Researcher: The target is a DUF7674 domain-containing protein from the Terrabacteria group: MDWQEGDDTGSHTVYGDVFVPYLIDCVKQDRRSELSKAFGYIETMLRSGDAYAEEVMFFSVLESIAFTLSSKEGLCDMLGERSKEFLKEFL

The starting design is an 88-residue minibinder: SRLYKKHAKELIAKANEVLDLIDKGASKKEIFAKYLEVRALAKSHIKQFEREIARTKDPAEKEQLYKDAIAFMRLARSLFIEIVKRAR

In silico complex, binder last:
């Protein structure tokens, strides 16, 4: 059985258990190419028009990594426009 | 739905604890620590929505649970924005 409970794109649980730890490790290791690709994916999902997917990206991903991103110079600048608009309310 | 109402009530109550700390002039450190508890509670509630969605077989009930989860995340977002603005 797949221990992940989400579908392929929109699960709060899957993003929180898999994607967020991956992103945090990329920040700690300064893997900027990987981060750029991941931030592009996040921006694509925020522009998808799927309300559940959009809210999950806000709360499961962006909100979870906001403090970590703000602790490193220049990383927030790499975010897409929708991602930056969201984080502005919290930083 | 009953799950939405339960989660919303709990989150609002927890958020009000933060607003009360702000009104009392509590330290920024104390306010932020309590705010993180509110955020953790909201994330736990979203996981509970997803567990219930996974257990639900009836498509109409499942669709309503998705709508309730979206409404809950939007409520949580508005509460968090209010806290951040008042804490500034």
């Amino acid at each position: 059985m797949d221990w992940q409970e989400g579908d392929d794109t929109g699960s709060h649980t899957v993003y929180g258990d898999v994607f967020v730890p991956y992103l945090i490790d990329c920040v700690k290791q300064d893997r900027r190419s990987e981060l750029s690709k991941a931030f592009g994916y996040i921006e694509t999902m925020l522009r998808s028009g799927d309300a559940y997917a959009e809210e999950v990206m806000f709360f499961s991903v962006l909100e979870s990594i906001a403090f970590t991103l703000s602790s490193k110079e220049g990383l927030c600048d790499m975010l897409g426009e929708r991602s930056k608009e969201f984080l502005k309310e919290f930083l | 739905s009953r799950l939405y109402k339960k989660h919303a009530k709990e989150l609002i109550a927890k958020a009000n604890e933060v607003l009360d700390l702000i009104d009392k002039g509590a330290s920024k450190k104390e306010i932020f620590a309590k705010y993180l508890e509110v955020r953790a509670l909201a994330k736990s509630h979203i996981k509970q929505f997803e567990r219930e969605i996974a257990r639900t077989k009836d498509p109409a009930e499942k669709e309503q649970l998705y709508k309730d989860a979206i409404a809950f995340m939007r409520l949580a977002r508005s509460l968090f924005i209010e806290i951040v603005k008042r804490a500034r």

Where do they meet?

Modeller: The binder's second and third helices cover a mostly helical patch of the target, where His12, Tyr52, Phe59 and Phe90 lie among the acidic Asp17, Glu55, Glu63 and Glu89. All structures and outcomes here are computed, not measured.

Researcher: The first step is Ile46→Met. The binder's Ile46, in the second helix, rests against the target's His12 and Phe59. Is the mutation neutral for binding?

Modeller: No, it's predicted to be highly beneficial, and becomes the running best. Met46 keeps both partners and adds the target's Tyr52, though binder Arg77 and Phe80 lose some aromatic packing. A longer, flexible, unbranched side chain probably fits better among these rings.

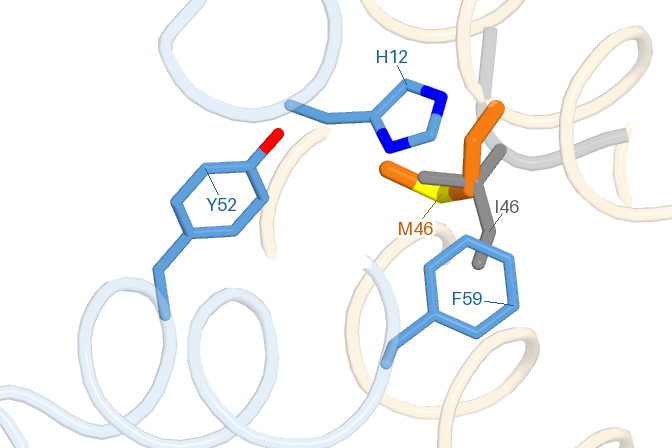
Ile46→Met beside target His12, Tyr52 and Phe59, with the old side chain gray, the new one orange and target residues blue. Throughout, dashed lines are the polar contacts of just the one model drawn; some don't hold up in repeat predictions, and the text doesn't count them.

Researcher: Take Val18→Thr + Arg86→Glu, in the binder's first and third helices. Neither original residue has a lasting target contact. Will this variant bind worse?

Modeller: No, it's predicted to bind better, and both mutations join Met46 in the running best. Neither new residue engages the target, but binder Arg77 regains target Phe58 and forms a salt bridge with Glu63. The effect seems indirect, and neither mutation can be credited alone.

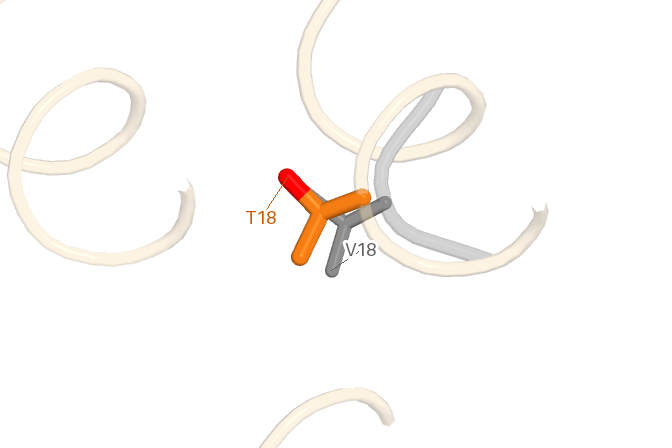
Val18→Thr, with no target residue near enough to draw.

Researcher: Evaluate Ala69→Trp against the running best. This third-helix alanine just grazes the target's Tyr52.

Modeller: It probably underperforms by a wide margin. Trp69 lies against target His12 and Tyr52, but binder Arg39 loses its hydrogen bonds to Phe59 and Ser64, and binder Ala42 leaves Phe59. Despite new contacts elsewhere, the bulky ring seems to shift the fit.

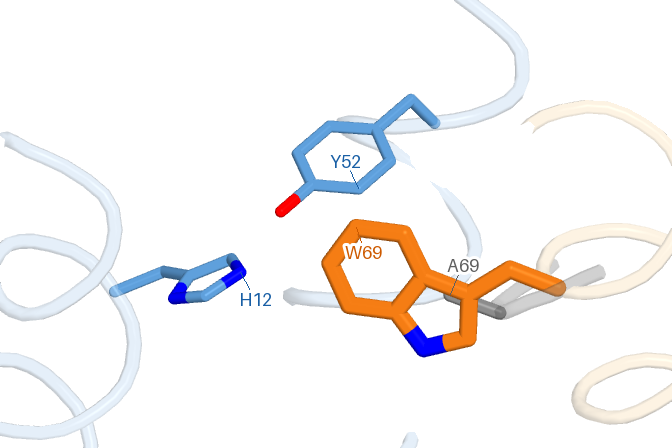
Ala69→Trp beside target His12 and Tyr52.

Researcher: Lys85, late in the binder's third helix, only brushes target Glu89. Is Lys85→Phe beneficial, detrimental or neutral?

Modeller: Strongly detrimental in the prediction, with no reliable bound arrangement. So faint a contact doesn't explain that, though a wholly nonpolar ring may suit this acidic edge poorly.

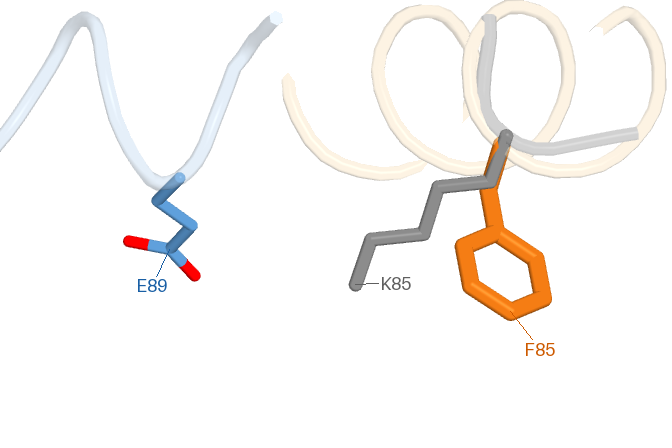
Lys85→Phe laid onto the earlier design's pose, near target Glu89.

Researcher: The binder's second-helix Glu50 sits against target Gly10 and His12, hydrogen-bonding to the backbone of Ser11, His12 and Thr13 and to the Thr13 and Tyr52 side chains. Does Glu50→Arg help, hurt or do neither?

Modeller: It's predicted to hurt badly, leaving no trustworthy pose. A carboxylate can accept hydrogen bonds from backbone amides and hydroxyls. Arginine is a longer, positive donor, and presumably can't take over that role.

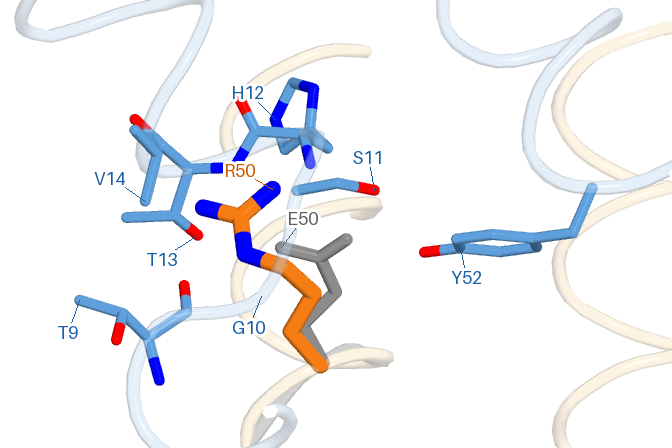
Glu50→Arg overlaid on the earlier pose, by target Thr9 through Val14 and Tyr52.

Researcher: Glu50→Ala + Ala76→Phe changes that same glutamate and a third-helix alanine touching target Phe59. Is the pair neutral?

Modeller: No, it's predicted to be very detrimental, again without a dependable pose. Alanine can't make the glutamate's hydrogen bonds, and Phe76 may crowd Phe59, but their shares can't be separated.

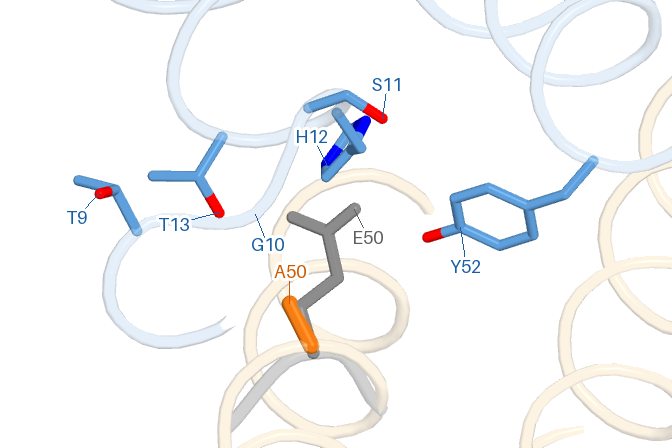
Glu50→Ala overlaid on the earlier pose, by target Thr9 through Thr13 and Tyr52.

Researcher: Phe80, in the binder's third helix, contacts the target's Phe59 and Phe90. Will Phe80→Ile bind worse?

Modeller: Yes, much worse by prediction. Ile80 keeps only Phe90. Binder Arg77 also loses its bridge to Glu63, and binder Val84 leaves Phe67 and Leu91. Spanning both target rings probably takes a broader side chain.

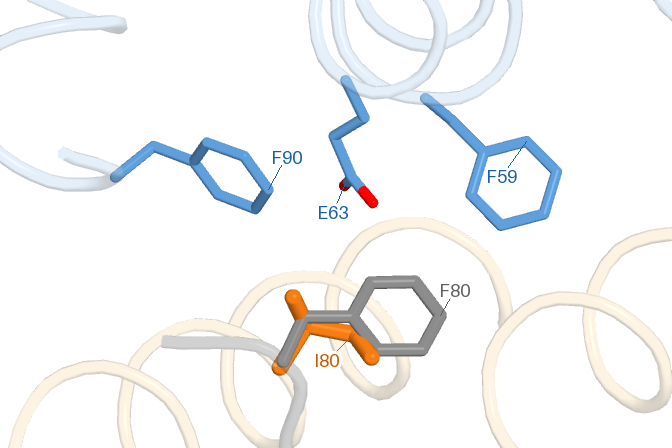
Phe80→Ile with target Phe59, Glu63 and Phe90.

Researcher: How does Phe32→Met + Met73→Ile compare with the running best? Second-helix Phe32 meets target Phe67, while third-helix Met73 nestles among Tyr52, Glu55, Val56 and Phe59.

Modeller: It probably falls far short. Met32 has no stable contact, and Ile73 misses Tyr52. Binder Tyr35 and Ala76 also lose their packing. Lost aromatic surface at 32 or shorter reach at 73 could be responsible, or both.

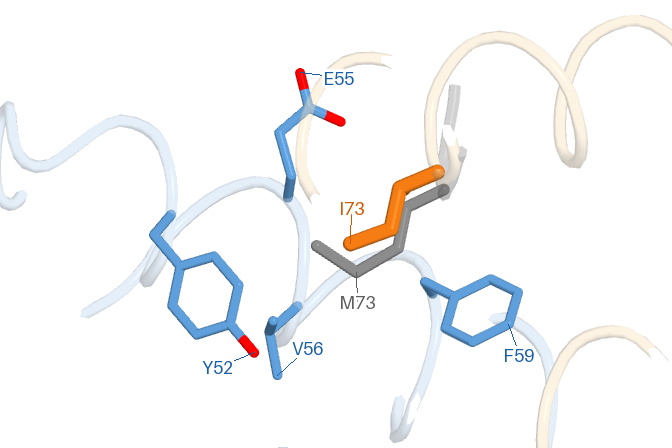
Met73→Ile among target Tyr52, Glu55, Val56 and Phe59.

Researcher: Ala42, in the binder's second helix, lies against target Phe59. Choose a label for Ala42→Leu: beneficial, detrimental or neutral.

Modeller: Detrimental, with a large predicted loss. Leu42 still touches Phe59, but binder Lys43 loses its packing and backbone hydrogen bond with His12, and binder Tyr35 leaves Phe67. The extra volume likely pushes the helix off its seat.

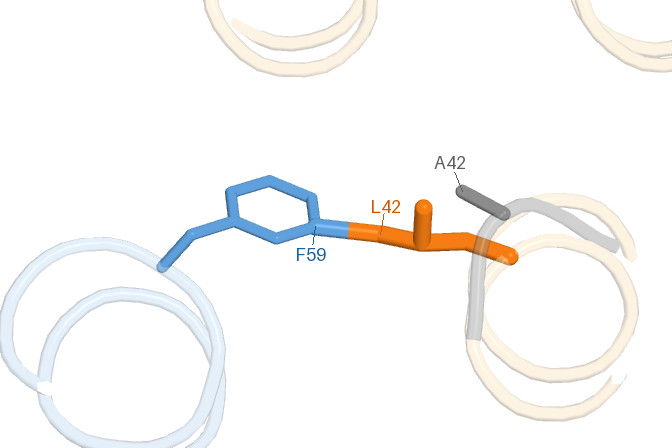
Ala42→Leu against target Phe59.

Researcher: In that helix, Tyr35 leans on target Phe67. Arg39 lies along Glu63, forms a salt bridge with it, and hydrogen-bonds to Ser64 and the Phe59 backbone. Rate Tyr35→Met + Arg39→Lys: helps, hurts or neutral?

Modeller: It's expected to hurt greatly. Met35 makes no lasting contact. Lys39 keeps the salt bridge and backbone bond, but loses Ser64 and the packing on Glu63. Keeping the charge may not replace arginine's broad guanidinium group, although the missing tyrosine could matter as much.

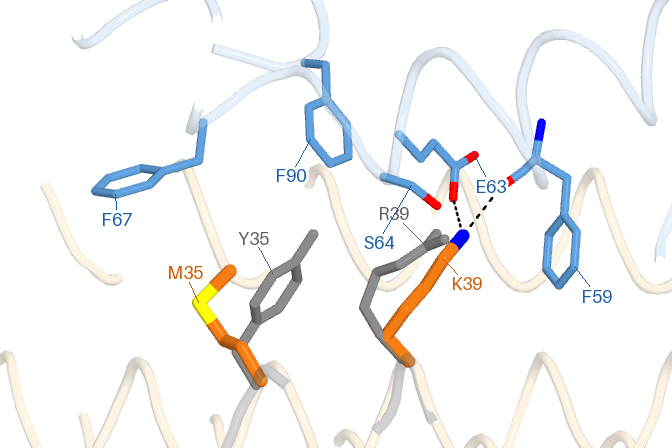
Tyr35→Met + Arg39→Lys near target Phe59, Glu63, Ser64, Phe67 and Phe90.

Researcher: The binder's Ala54, late in the second helix, hardly reaches target Asp8. Is Ala54→Gly neutral?

Modeller: Yes, about neutral in the prediction, so the running best stands. Gly54 has no persistent contact, and the methyl group apparently contributes little.

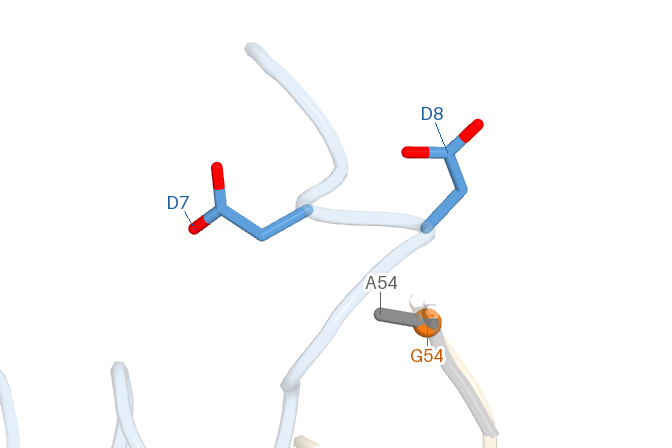
Ala54→Gly near target Asp7 and Asp8.

Researcher: Binder Met46 touches target His12, Tyr52 and Phe59, and the binder's terminal Arg88 hydrogen-bonds to the backbone of target Leu91. Will Met46→Asp + Arg88→Phe bind worse?

Modeller: Yes, it's predicted to be far worse, with no convincing pose. Burying a carboxylate among rings is probably costly, and phenylalanine's side chain can't hydrogen-bond. Either could contribute.

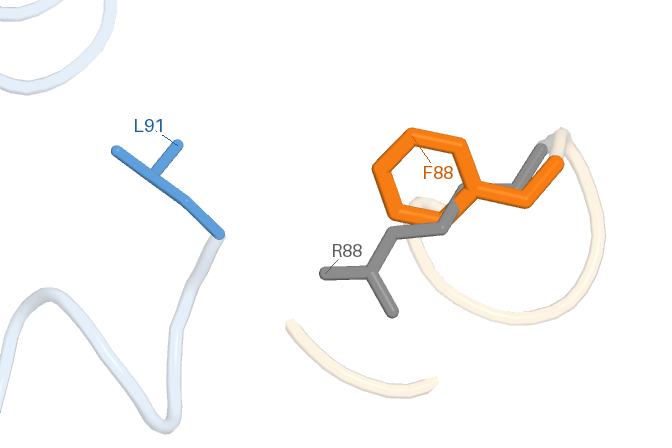
Arg88→Phe laid onto the earlier pose, beside target Leu91.

Researcher: Evaluate Lys85→His, back at the binder lysine that skims target Glu89.

Modeller: It probably matches the running best, and isn't carried forward. His85 hydrogen-bonds to the Glu89 backbone without a clear gain. Given the phenylalanine result, polarity may matter more here than full positive charge or the absence of a ring.

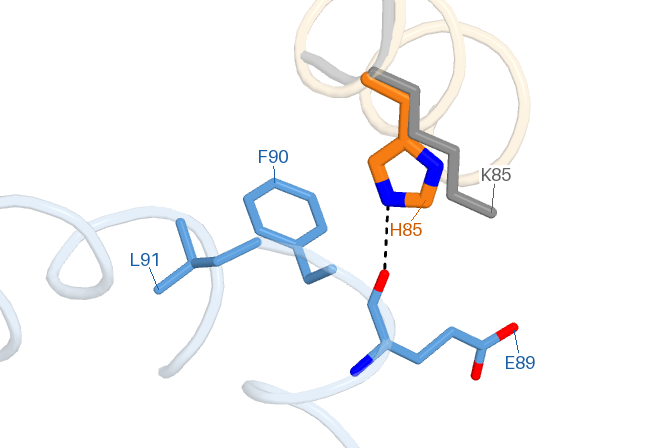
Lys85→His beside target Glu89, Phe90 and Leu91.

Researcher: Met46→Ala changes only the methionine among target His12, Tyr52 and Phe59. Beneficial, detrimental or neutral?

Modeller: Predicted to be severely detrimental. Ala46 keeps His12 and Phe59 but misses Tyr52, as isoleucine does, and binder Lys43 loses His12 and Phe59. A methyl group likely leaves the space underfilled.

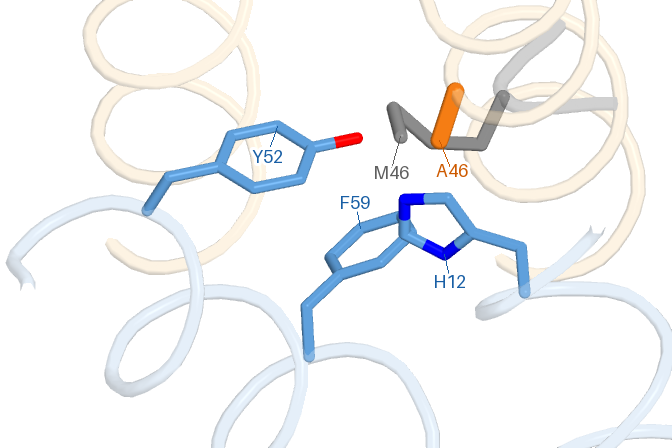
Met46→Ala among target His12, Tyr52 and Phe59.

Researcher: Binder Ala42 touches target Phe59, and third-helix Arg74 lies against Glu55 and forms a salt bridge with it. How do you rate Ala42→Val + Arg74→Lys?

Modeller: It's predicted to hurt considerably. Both new residues keep their packing, but the salt bridge disappears. Binder Lys43 leaves His12 and Tyr35 leaves Phe67, as with Leu42. That suggests crowding at 42, though neither mutation is isolated.

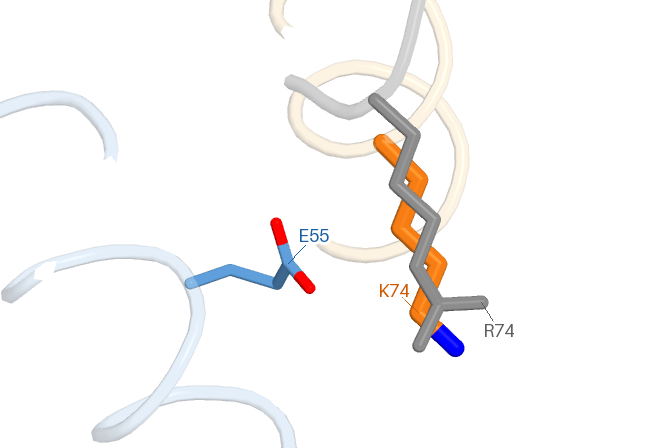
Arg74→Lys beside target Glu55.

Researcher: Met46→Tyr + Arg88→Lys replaces the methionine among the target's rings and the arginine bonded to its Leu91. Is that neutral?

Modeller: No, the predicted loss is large. Tyr46 keeps methionine's partners and hydrogen-bonds to Tyr52, while Lys88 switches to Glu89 with a backbone bond and a salt bridge. However, binder Arg39 loses its hydrogen bonds to Phe59 and Ser64, and Lys43 its bond to His12. The rigid ring may displace the helix, but Lys88 could share the blame.

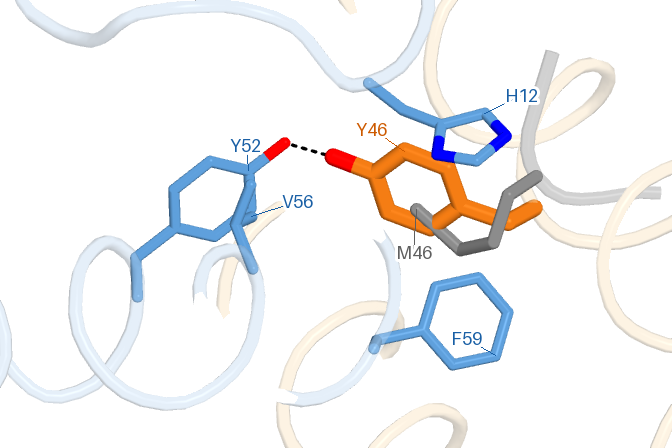
Met46→Tyr among target His12, Tyr52, Val56 and Phe59.

Researcher: Which design is best overall?

Modeller: Val18→Thr + Ile46→Met + Arg86→Glu, predicted to bind far better than the start, with a confidently modelled interface: SRLYKKHAKELIAKANETLDLIDKGASKKEIFAKYLEVRALAKSHMKQFEREIARTKDPAEKEQLYKDAIAFMRLARSLFIEIVKEAR

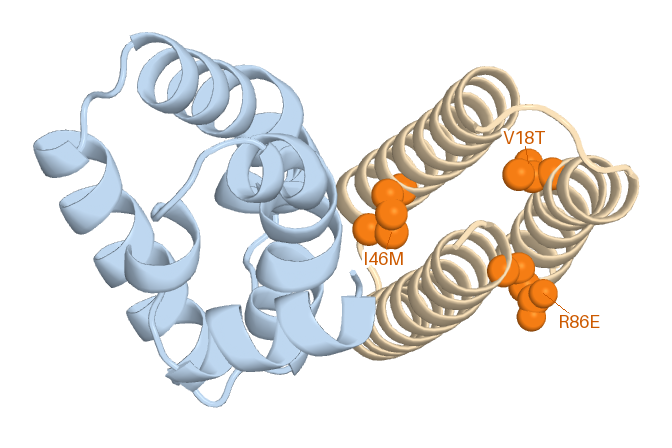
The final complex, target pale blue and binder pale orange, with side chains that differ from the start as orange spheres.

Researcher: What does this target want from a binder?

Modeller: The predictions favor closely fitted nonpolar side chains over the target's rings: flexible Met46 among His12, Tyr52 and Phe59, aromatic Phe80 across Phe59 and Phe90, and small alanines at 42 and 69. They also favor Glu50's carboxylate against target Ser11 to Thr13 and Tyr52.

Binder Met73 and Ala76 in the core, Phe32 and Tyr35 on Phe67, and Arg39 and Arg74 facing Glu63 and Glu55 look worth keeping, though they change only in paired mutations. Arg77, never mutated, bridges both glutamates.

Binder position 54 tolerates glycine, and 85 tolerates histidine but not phenylalanine. Avoid adding bulk at 42 or 69, shrinking 46 or 80, or reversing the charge at 50. A new local contact is no guarantee of better predicted binding when established contacts nearby are lost.